# Design review: a nanobody against a bacterial DUF3990 domain-containing protein

Target, the DUF3990 domain-containing protein: MFKTKSYHGTSPQIVSNIFLHGISVSLGGGELGQGFYTGEHLHEAKAWAYQKTKSKKDNVIEFEHNDEDILDLNIEELNHSQANIKRYELKRTNQTRTYLFNVDLVWSPIVGTDRVSGIQYKWESTISETLLNDPVQTTKTII

Starting nanobody, numbered sequentially along the chain: QVQLVESGGGLVQPGRSLRLSCAASGYLVSKGRSAWYRQAPGKQRELVASILRRGLTSYADSVKGRFTISRDNGKNTVYLQMNSLKPEDTAVYYCNVNREEYWGQGTQVTVSS

Backbone model:
């Protein structure tokens, strides 16, 4: 069975809170709006977590899914141009914590910095949240 | 050619129950995500309940504990059991299969005294 991995870099305190209370897609935000964000590359998540918190330890969550579950989601895929346009629009209109594409998952290049060239995953629906929080369907590991 | 036929809507008093059905032809509901959406006048359509191909279910916060999505693969039908109905549940309910691709025509649910 093919598995998909993605990474969320944050503070150790937020990592602990996620394991205790779960993920809420409605409380998150970022350059593409309201949602929970993960990235495809571990080293970028670790670097981001270190730069934000100065912690080198317990600062990244690895998510591992069966890709059949991911393929069952409604996915919006953006190219660099689309992502840049949306980022500027949301920043100008103060929607980085409210905008929804009205899909389950947004697959997009990371465009807010030149230091990163990977893909980000924005999880924004109730079924995405349920999938991320289901310990049978999604393995979470602290790194 | 895929067709979805919705039934079970109607006018009911608050606190009562309805069961919506979505019978599919030309597509096997066992092959992918099925969902129920609703749209009230002047509002955007919202996701009410989903069931994934492998059986994982999810619900909008406003309906958790009251609504249940289910699927009968033998009858190729998706259901929404709606209990403890409230006036705020009044909307046209749409069946959706295959991740937004196929939609029913909608069935009206009206909850009023």
């Amino acid at each position: 069975m093919f598995k998909t991995k993605s990474y969320h870099g944050t503070s150790p305190q937020i990592v602990s809170n996620i394991f205790l209370h779960g993920i809420s897609v409605s409380l998150g935000g970022g350059e593409l709006g309201q949602g929970f964000y993960t990235g495809e590359h571990l080293h970028e998540a670790k670097a981001w977590a270190y730069q934000k918190t100065k912690s080198k330890k317990d600062n990244v969550i690895e998510f591992e899914h069966n890709d059949e579950d991911i393929l069952d989601l409604n996915i919006e895929e953006l190219n660099h141009s689309q992502a840049n346009i949306k980022r500027y629009e949301l920043k100008r209109t103060n929607q980085t914590r409210t905008y929804l594409f009205n899909v389950d998952l947004v697959w997009s290049p990371i465009v807010g910095t030149d230091r990163v060239s990977g893909i980000q995953y924005k999880w924004e629906s109730t079924i995405s949240e349920t999938l991320l929080n289901d310990p049978v369907q999604t393995t979470k590991t602290i790194i | 050619q895929v067709q979805l036929v919705e039934s079970g809507g109607g006018l009911v008093q608050p606190g009562r129950s309805l069961r919506l059905s979505c019978a599919a032809s030309g597509y096997l509901v066992s092959k992918g995500r099925s969902a129920w959406y609703r749209q009230a006048p002047g509002k955007q359509r919202e996701l009410v309940a989903s069931i994934l191909r492998r059986g994982l279910t999810s619900y909008a916060d406003s309906v958790k504990g009251r609504f249940t999505i289910s699927r009968d693969n033998g009858k190729n039908t998706v259901y929404l059991q709606m209990n403890s109905l409230k006036p705020e549940d009044t909307a046209v309910y749409y069946c959706n299969v295959n991740r937004e691709e196929y939609w029913g025509q909608g069935t009206q649910v009206t909850v009023s005294s």

Every structure and binding outcome here was predicted by computation, and none was measured.

## Mutant 1: E100→K

The first swap reversed the charge of E100 in the binder's CDR3, a residue that rested against the target's N74. The mutant was superior to the starting design by the score and became the baseline.

K100 kept the N74 contact and added a salt bridge to the target's E76. Elsewhere, binder R33 picked up target L73, while binder R99 lost contact with target D72. The gain probably came from offering E76 an opposite charge in place of a like one.

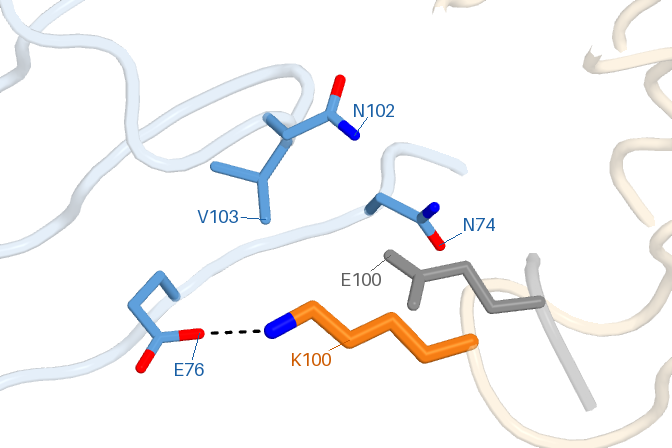
E100→K beside target N74, E76, N102 and V103, with the old side chain in gray, the new one in orange and target residues in blue. Here and below, any dashes link polar atoms that lie close in one sampled model; the text follows the consensus of the predictions, so the two can differ.

## Mutant 2: S50→Q

S50, in the binder's CDR2, lay against I127 on a target helix. With the longer glutamine there, the score was about level, and the baseline kept serine.

Q50 still touched I127. Binder R53 gained a salt bridge to target D72 and binder R54 reached target N66, but binder R33 lost its links to target D72, L73 and D104. These gains and losses may have cancelled out.

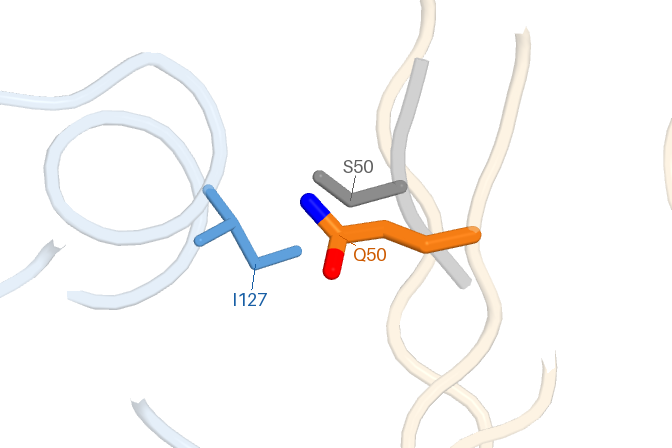
S50→Q next to target I127.

## Mutant 3: R54→L

The binder's R54, also in CDR2, leaned on the target's helical E68 and formed a salt bridge with it. Leucine in its place was far inferior by the score and was dropped.

The mutant could not be placed reliably on the target, so there were no new contacts to read. Leucine cannot pair with a carboxylate, and the loss of a positive charge beside an acidic helix was the likely cause.

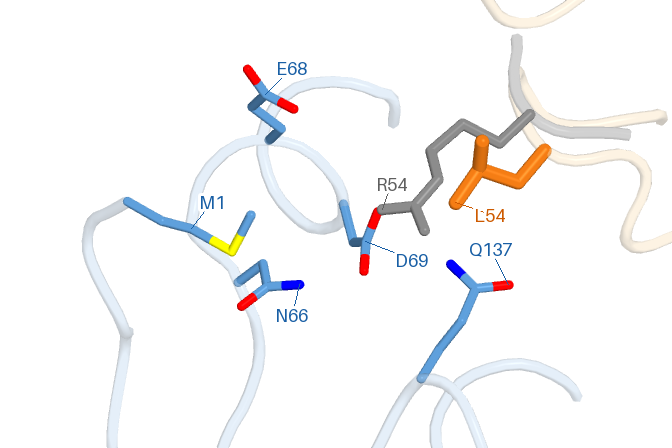
R54→L with target N66, E68, D69 and Q137.

## Mutant 4: L52→K

L52 in the binder's CDR2 touched both the acidic D72 and the hydrophobic I127 of the target. By the score, the lysine mutant was far inferior, and the baseline stood.

No dependable binding mode emerged. Although D72 might have offered a charge partner, lysine probably paid more for bringing its charged tip into a partly nonpolar site than it could recover.

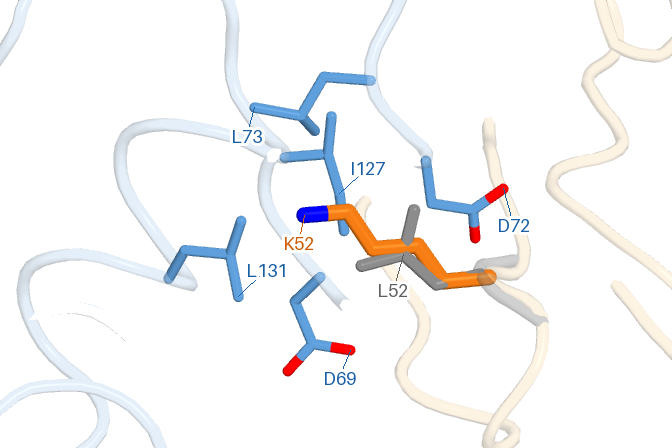
L52→K laid onto the baseline's pose, among target D69, D72, L73, I127 and L131.

## Mutant 5: N98→Y

N98 in the binder's CDR3 had no consistent contact with the target. The swap to tyrosine proved superior by the score and was carried forward alongside K100.

Y98 had no consistent target contact either, so the interface did not explain the gain. The aromatic ring may have helped shape CDR3, whose next two residues met the target, but that was only a possibility.

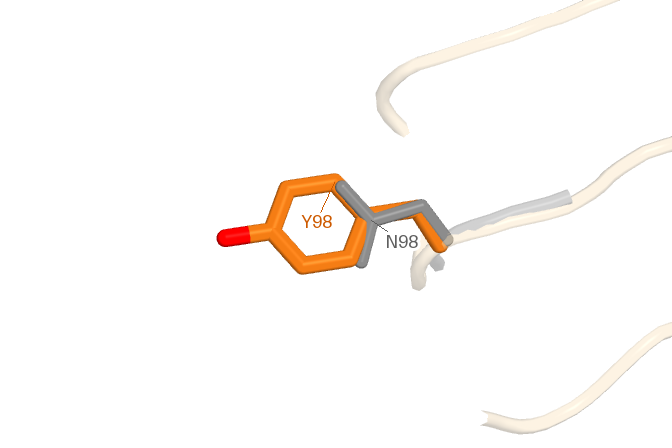
N98→Y, with no target residue close enough to be drawn.

## Mutant 6: S50→V

This swap gave the binder a branched, nonpolar valine where S50 met the target's I127. The result was inferior by the score, so serine stayed.

V50 retained the I127 contact. There were even additions elsewhere: binder R54 hydrogen-bonded to target Q137, and binder R99 and K100 touched target L73 and N74, respectively. The contacts did not account for the decline, and a hydrophobic neighbour was evidently not enough reason to make this position hydrophobic.

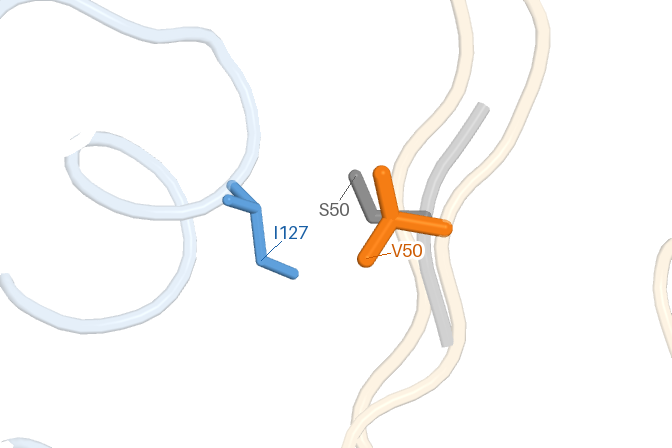
S50→V beside target I127.

## Mutant 7: S50→N

Next, the binder's S50, still against target I127, became asparagine, which is polar but bulkier. The score marked this mutant as inferior, and it was set aside.

N50 only grazed I127. Binder R53 traded its salt bridge with target E68 for one with D72, and binder R33 gained a hydrogen bond to the D72 backbone. Hydrogen bonds were lost from binder R45 to target N102 and from binder S58 to the target's I127 backbone. A looser fit around I127 may have mattered, though size alone was no explanation, since the larger glutamine had been tolerated.

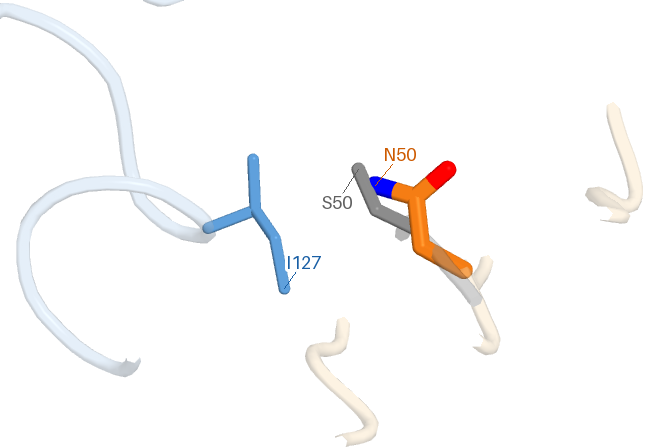
S50→N beside target I127.

## Mutant 8: K100→T

In the baseline, the binder's K100 held a salt bridge to E76 on a target strand. Replacing it with threonine gave a design that was inferior by the score, and lysine remained.

T100 made no lasting contact with the target. Short and uncharged, it could not replace the ion pair, which supported the idea that lysine's reach and charge both helped here.

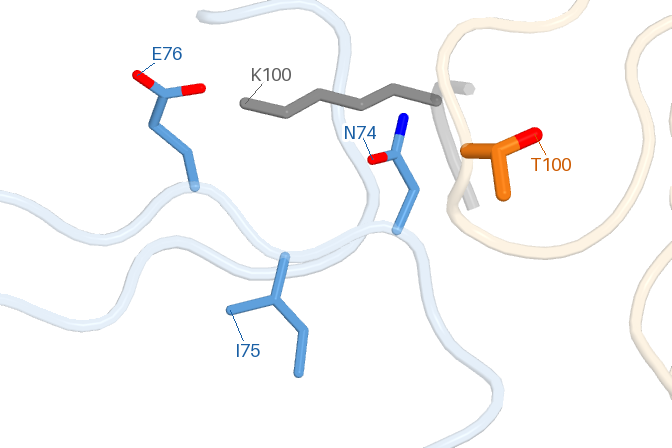
K100→T near target N74, I75 and E76.

## Mutant 9: G32→S

G32, in the binder's CDR1, only brushed the target's D72. Serine at this position was superior by the score and joined Y98 and K100 in the baseline.

S32 brushed D72 just as lightly, so no new contact explained the improvement. Serine allows the backbone less freedom than glycine and may have steadied the loop carrying the binder's R33.

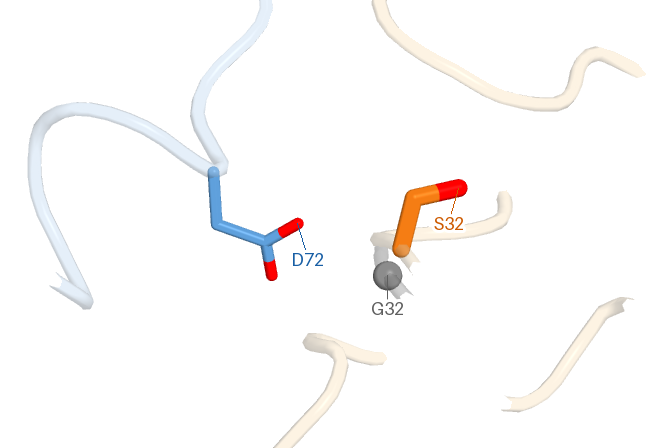
G32→S close to target D72.

## Mutant 10: T57→K

The binder's T57 in CDR2 made only glancing contact with target I127 and T130. A lysine there left the score essentially unchanged and was not adopted.

K57 skimmed the same residues and found no charge partner, while binder R99 lost a hydrogen bond to the target's L73 backbone. The position seemed too peripheral for the added charge to help.

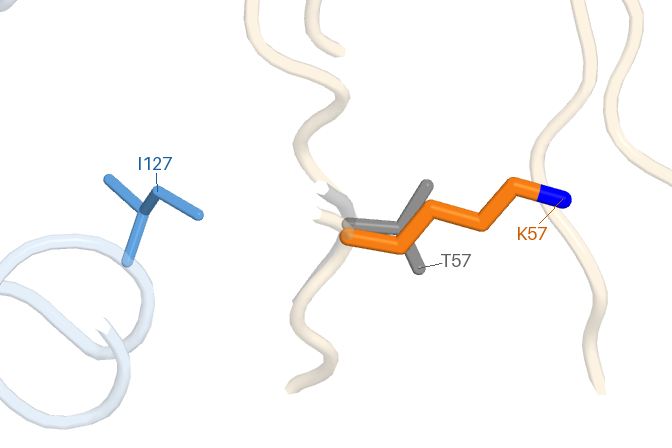
T57→K near target I127.

## Mutant 11: S50→V

Valine was tried again at the binder's S50, which still lay against target I127, now in a baseline containing S32. This mutant was far inferior by the score and was discarded.

V50 again touched I127, and binder K100 gained side-on contact with target N74. However, binder L52 lost target L131, R33 lost target L73, and R45 lost its hydrogen bond to target N102. Such scattered losses suggested a small shift of the whole binder, perhaps because valine's branching close to the backbone fitted poorly.

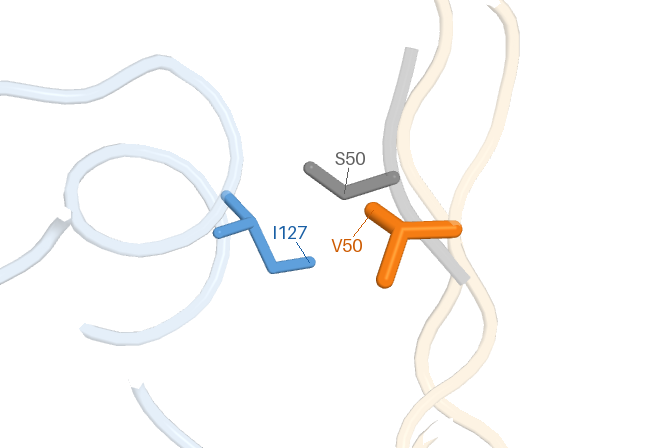
S50→V with target I127.

## Mutant 12: L52→K

The binder's L52 now nestled against target I127 and L131, both hydrophobic residues on one helix. The lysine swap, repeated in this setting, came out far inferior by the score. The baseline kept leucine.

Once more the prediction found no convincing placement. The same result in a different background strengthened the inference that this patch did not accommodate a charged side chain.

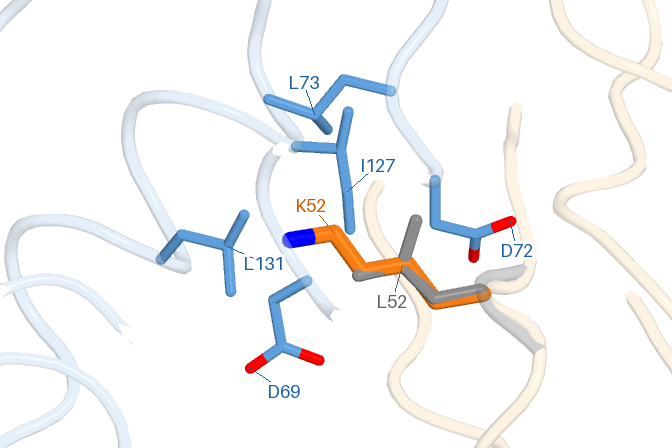
L52→K overlaid on the baseline's pose, with target D69, D72, L73, I127 and L131.

## Mutant 13: K100→P

At this stage the binder's K100 made a backbone hydrogen bond with target N74 as well as its salt bridge to E76. Judged by the score, proline was far inferior, and it was not kept.

P100 had no persistent target contact. Binder R33, L52 and R53 gained contacts with target D72, but the links from R33 to target L73, R45 to target N102 and L52 to target L131 disappeared. Proline removed the charge and probably also bent CDR3 out of its pairing with the target.

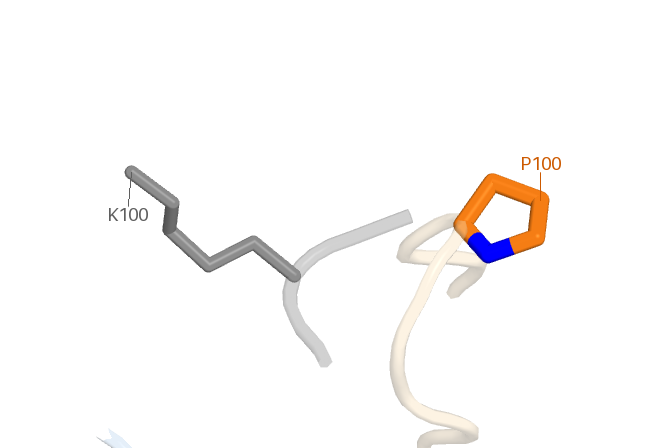
K100→P, with the old binder laid onto the new pose and no target residue near enough to be drawn.

## Mutant 14: L52→F

Phenylalanine offered a larger nonpolar side chain where the binder's L52 met target I127 and L131. The score showed a far inferior design, leaving the baseline unchanged.

F52 touched both residues and spread onto target D69, D72 and L73. Binder L47 gained target I127 while S50 lost it, and R53 gained a salt bridge to target D72. The contacts from binder R33 to target L73 and from R45 to target N102 were lost. The ring probably crowded the site and displaced its neighbours. Together with the lysine mutants, this suggested that shape mattered as well as hydrophobicity.

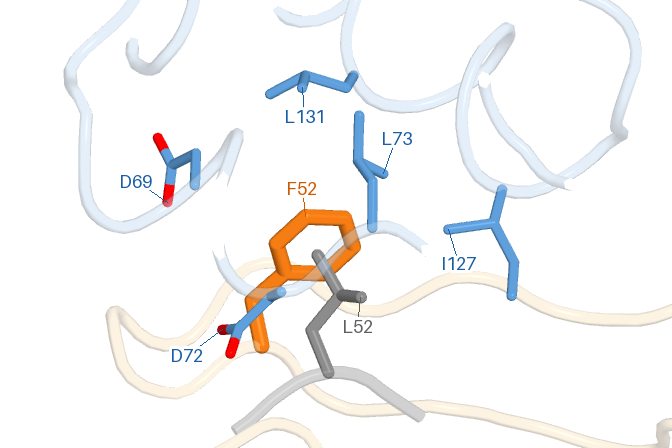
L52→F among target D69, D72, L73, I127 and L131.

## Mutant 15: R54→L

In the current baseline, the binder's R54 lay along target E68, formed a salt bridge with D69 and hydrogen-bonded to Q137. Swapping it for leucine made the mutant far inferior by the score, so arginine was retained.

The complex again lacked a trustworthy pose. Arginine's salt-bridge partner had differed between baselines, which suggested that a long, positive side chain in this acidic area mattered more than any particular pairing.

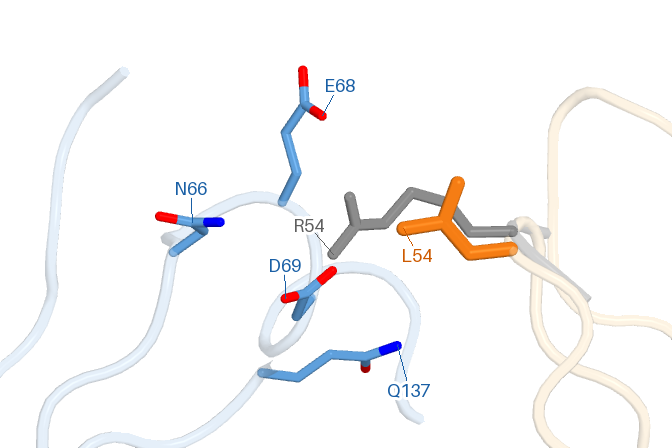
R54→L facing target N66, E68, D69 and Q137.

## Mutant 16: K100→L

Leucine next replaced the binder's K100, the partner of target N74 through a backbone hydrogen bond and of E76 through a salt bridge. Far inferior by the score, this mutant went no further.

L100 rested on N74 but made neither polar interaction, and binder R33 lost target L73. Since glutamate, threonine and proline had also trailed lysine, the simplest reading was that the position favoured a positive charge able to reach E76.

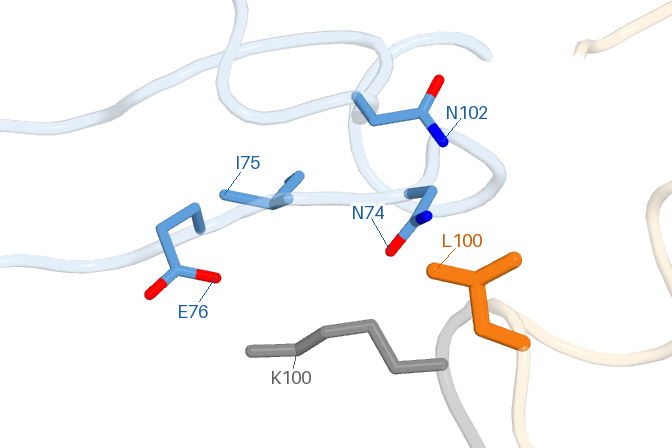
K100→L with target N74, I75, E76 and N102.

## Mutant 17: R33→A

R33 in the binder's CDR1 lay across target D72 and L73, with a backbone hydrogen bond to D72 and a salt bridge to D104. Trimming it to alanine was far inferior by the score, and the baseline held.

The mutant had no well-defined position on the target. Alanine probably gave up too much surface and charge at once. The salt bridge alone may not have been decisive, because S50→Q had lost it with no net penalty.

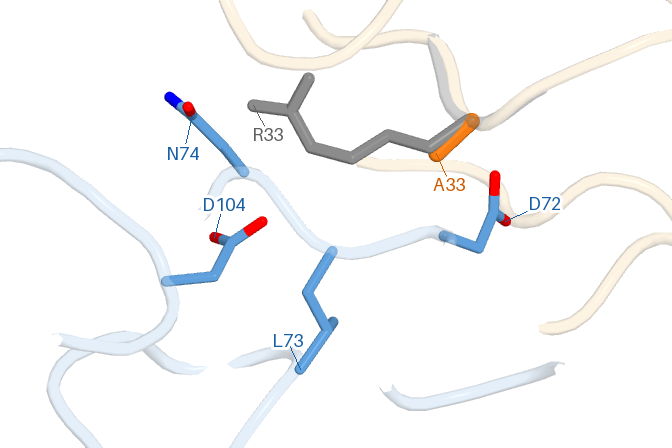
R33→A laid onto the baseline's pose, beside target D72, L73, N74 and D104.

## Mutant 18: S32→D

The binder's S32, lightly touching target D72, was changed to aspartate. The baseline was far superior to this mutant by the score and remained in place.

D32 put a negative charge close to the target's D72, making repulsion the likely cause. A position with little direct contact could therefore still be sensitive to charge.

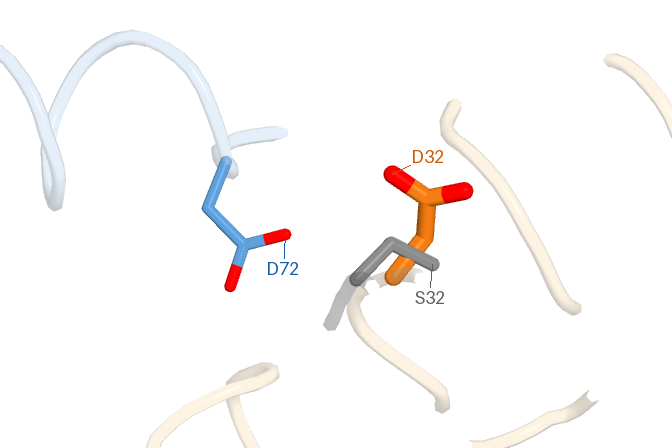
S32→D next to target D72.

## The final design

The best design overall was mutant 9, carrying G32→S, N98→Y and E100→K. It was far superior to the starting nanobody by the score, and its interface was predicted with confidence.

Final sequence: QVQLVESGGGLVQPGRSLRLSCAASGYLVSKSRSAWYRQAPGKQRELVASILRRGLTSYADSVKGRFTISRDNGKNTVYLQMNSLKPEDTAVYYCNVYRKEYWGQGTQVTVSS

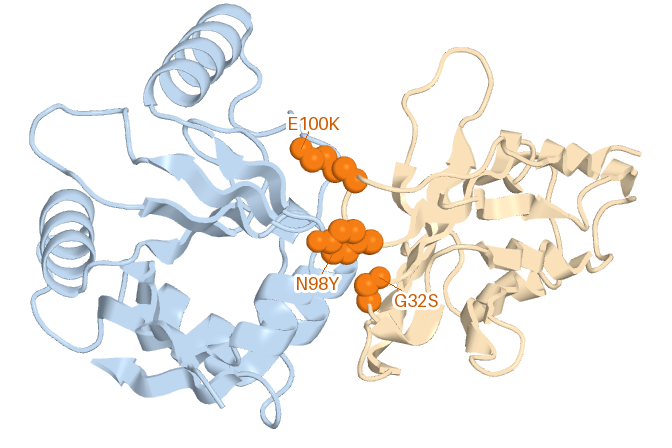
The whole final complex, with the target in pale blue, the binder in pale orange and the side chains that differ from the start as orange spheres.

## What the target wants from a binder

The predictions favoured positive side chains placed to meet the target's acidic residues. Binder R33 paired with target D104 and covered D72 and L73, binder R54 engaged target E68, D69 and Q137, and binder K100 reached target E76. Every uncharged replacement tried at these positions lowered predicted binding, while an extra lysine at peripheral position 57 added nothing.

On the target helix bearing I127 and L131, the predictions favoured leucine at binder position 52 and serine at 50, where glutamine was tolerated in an earlier baseline. They also preferred serine at 32 and tyrosine at 98, for reasons the contacts left open.

Other binder residues supported the modelled interface but were never swapped. R53 paired with target E68, L56 covered target I127, T130 and L131, and S58 hydrogen-bonded to target T126 and I127. R99 bonded to the target backbone at L71 and L73, and framework residues Y37 and R45 met target N102.

The predictions argued against acidic residues at binder positions 32 and 100, lysine or phenylalanine at 52, valine or asparagine at 50, and proline at 100. Across these mutants, matching charge and fitting the available space were better guides to predicted binding than simply adding contacts.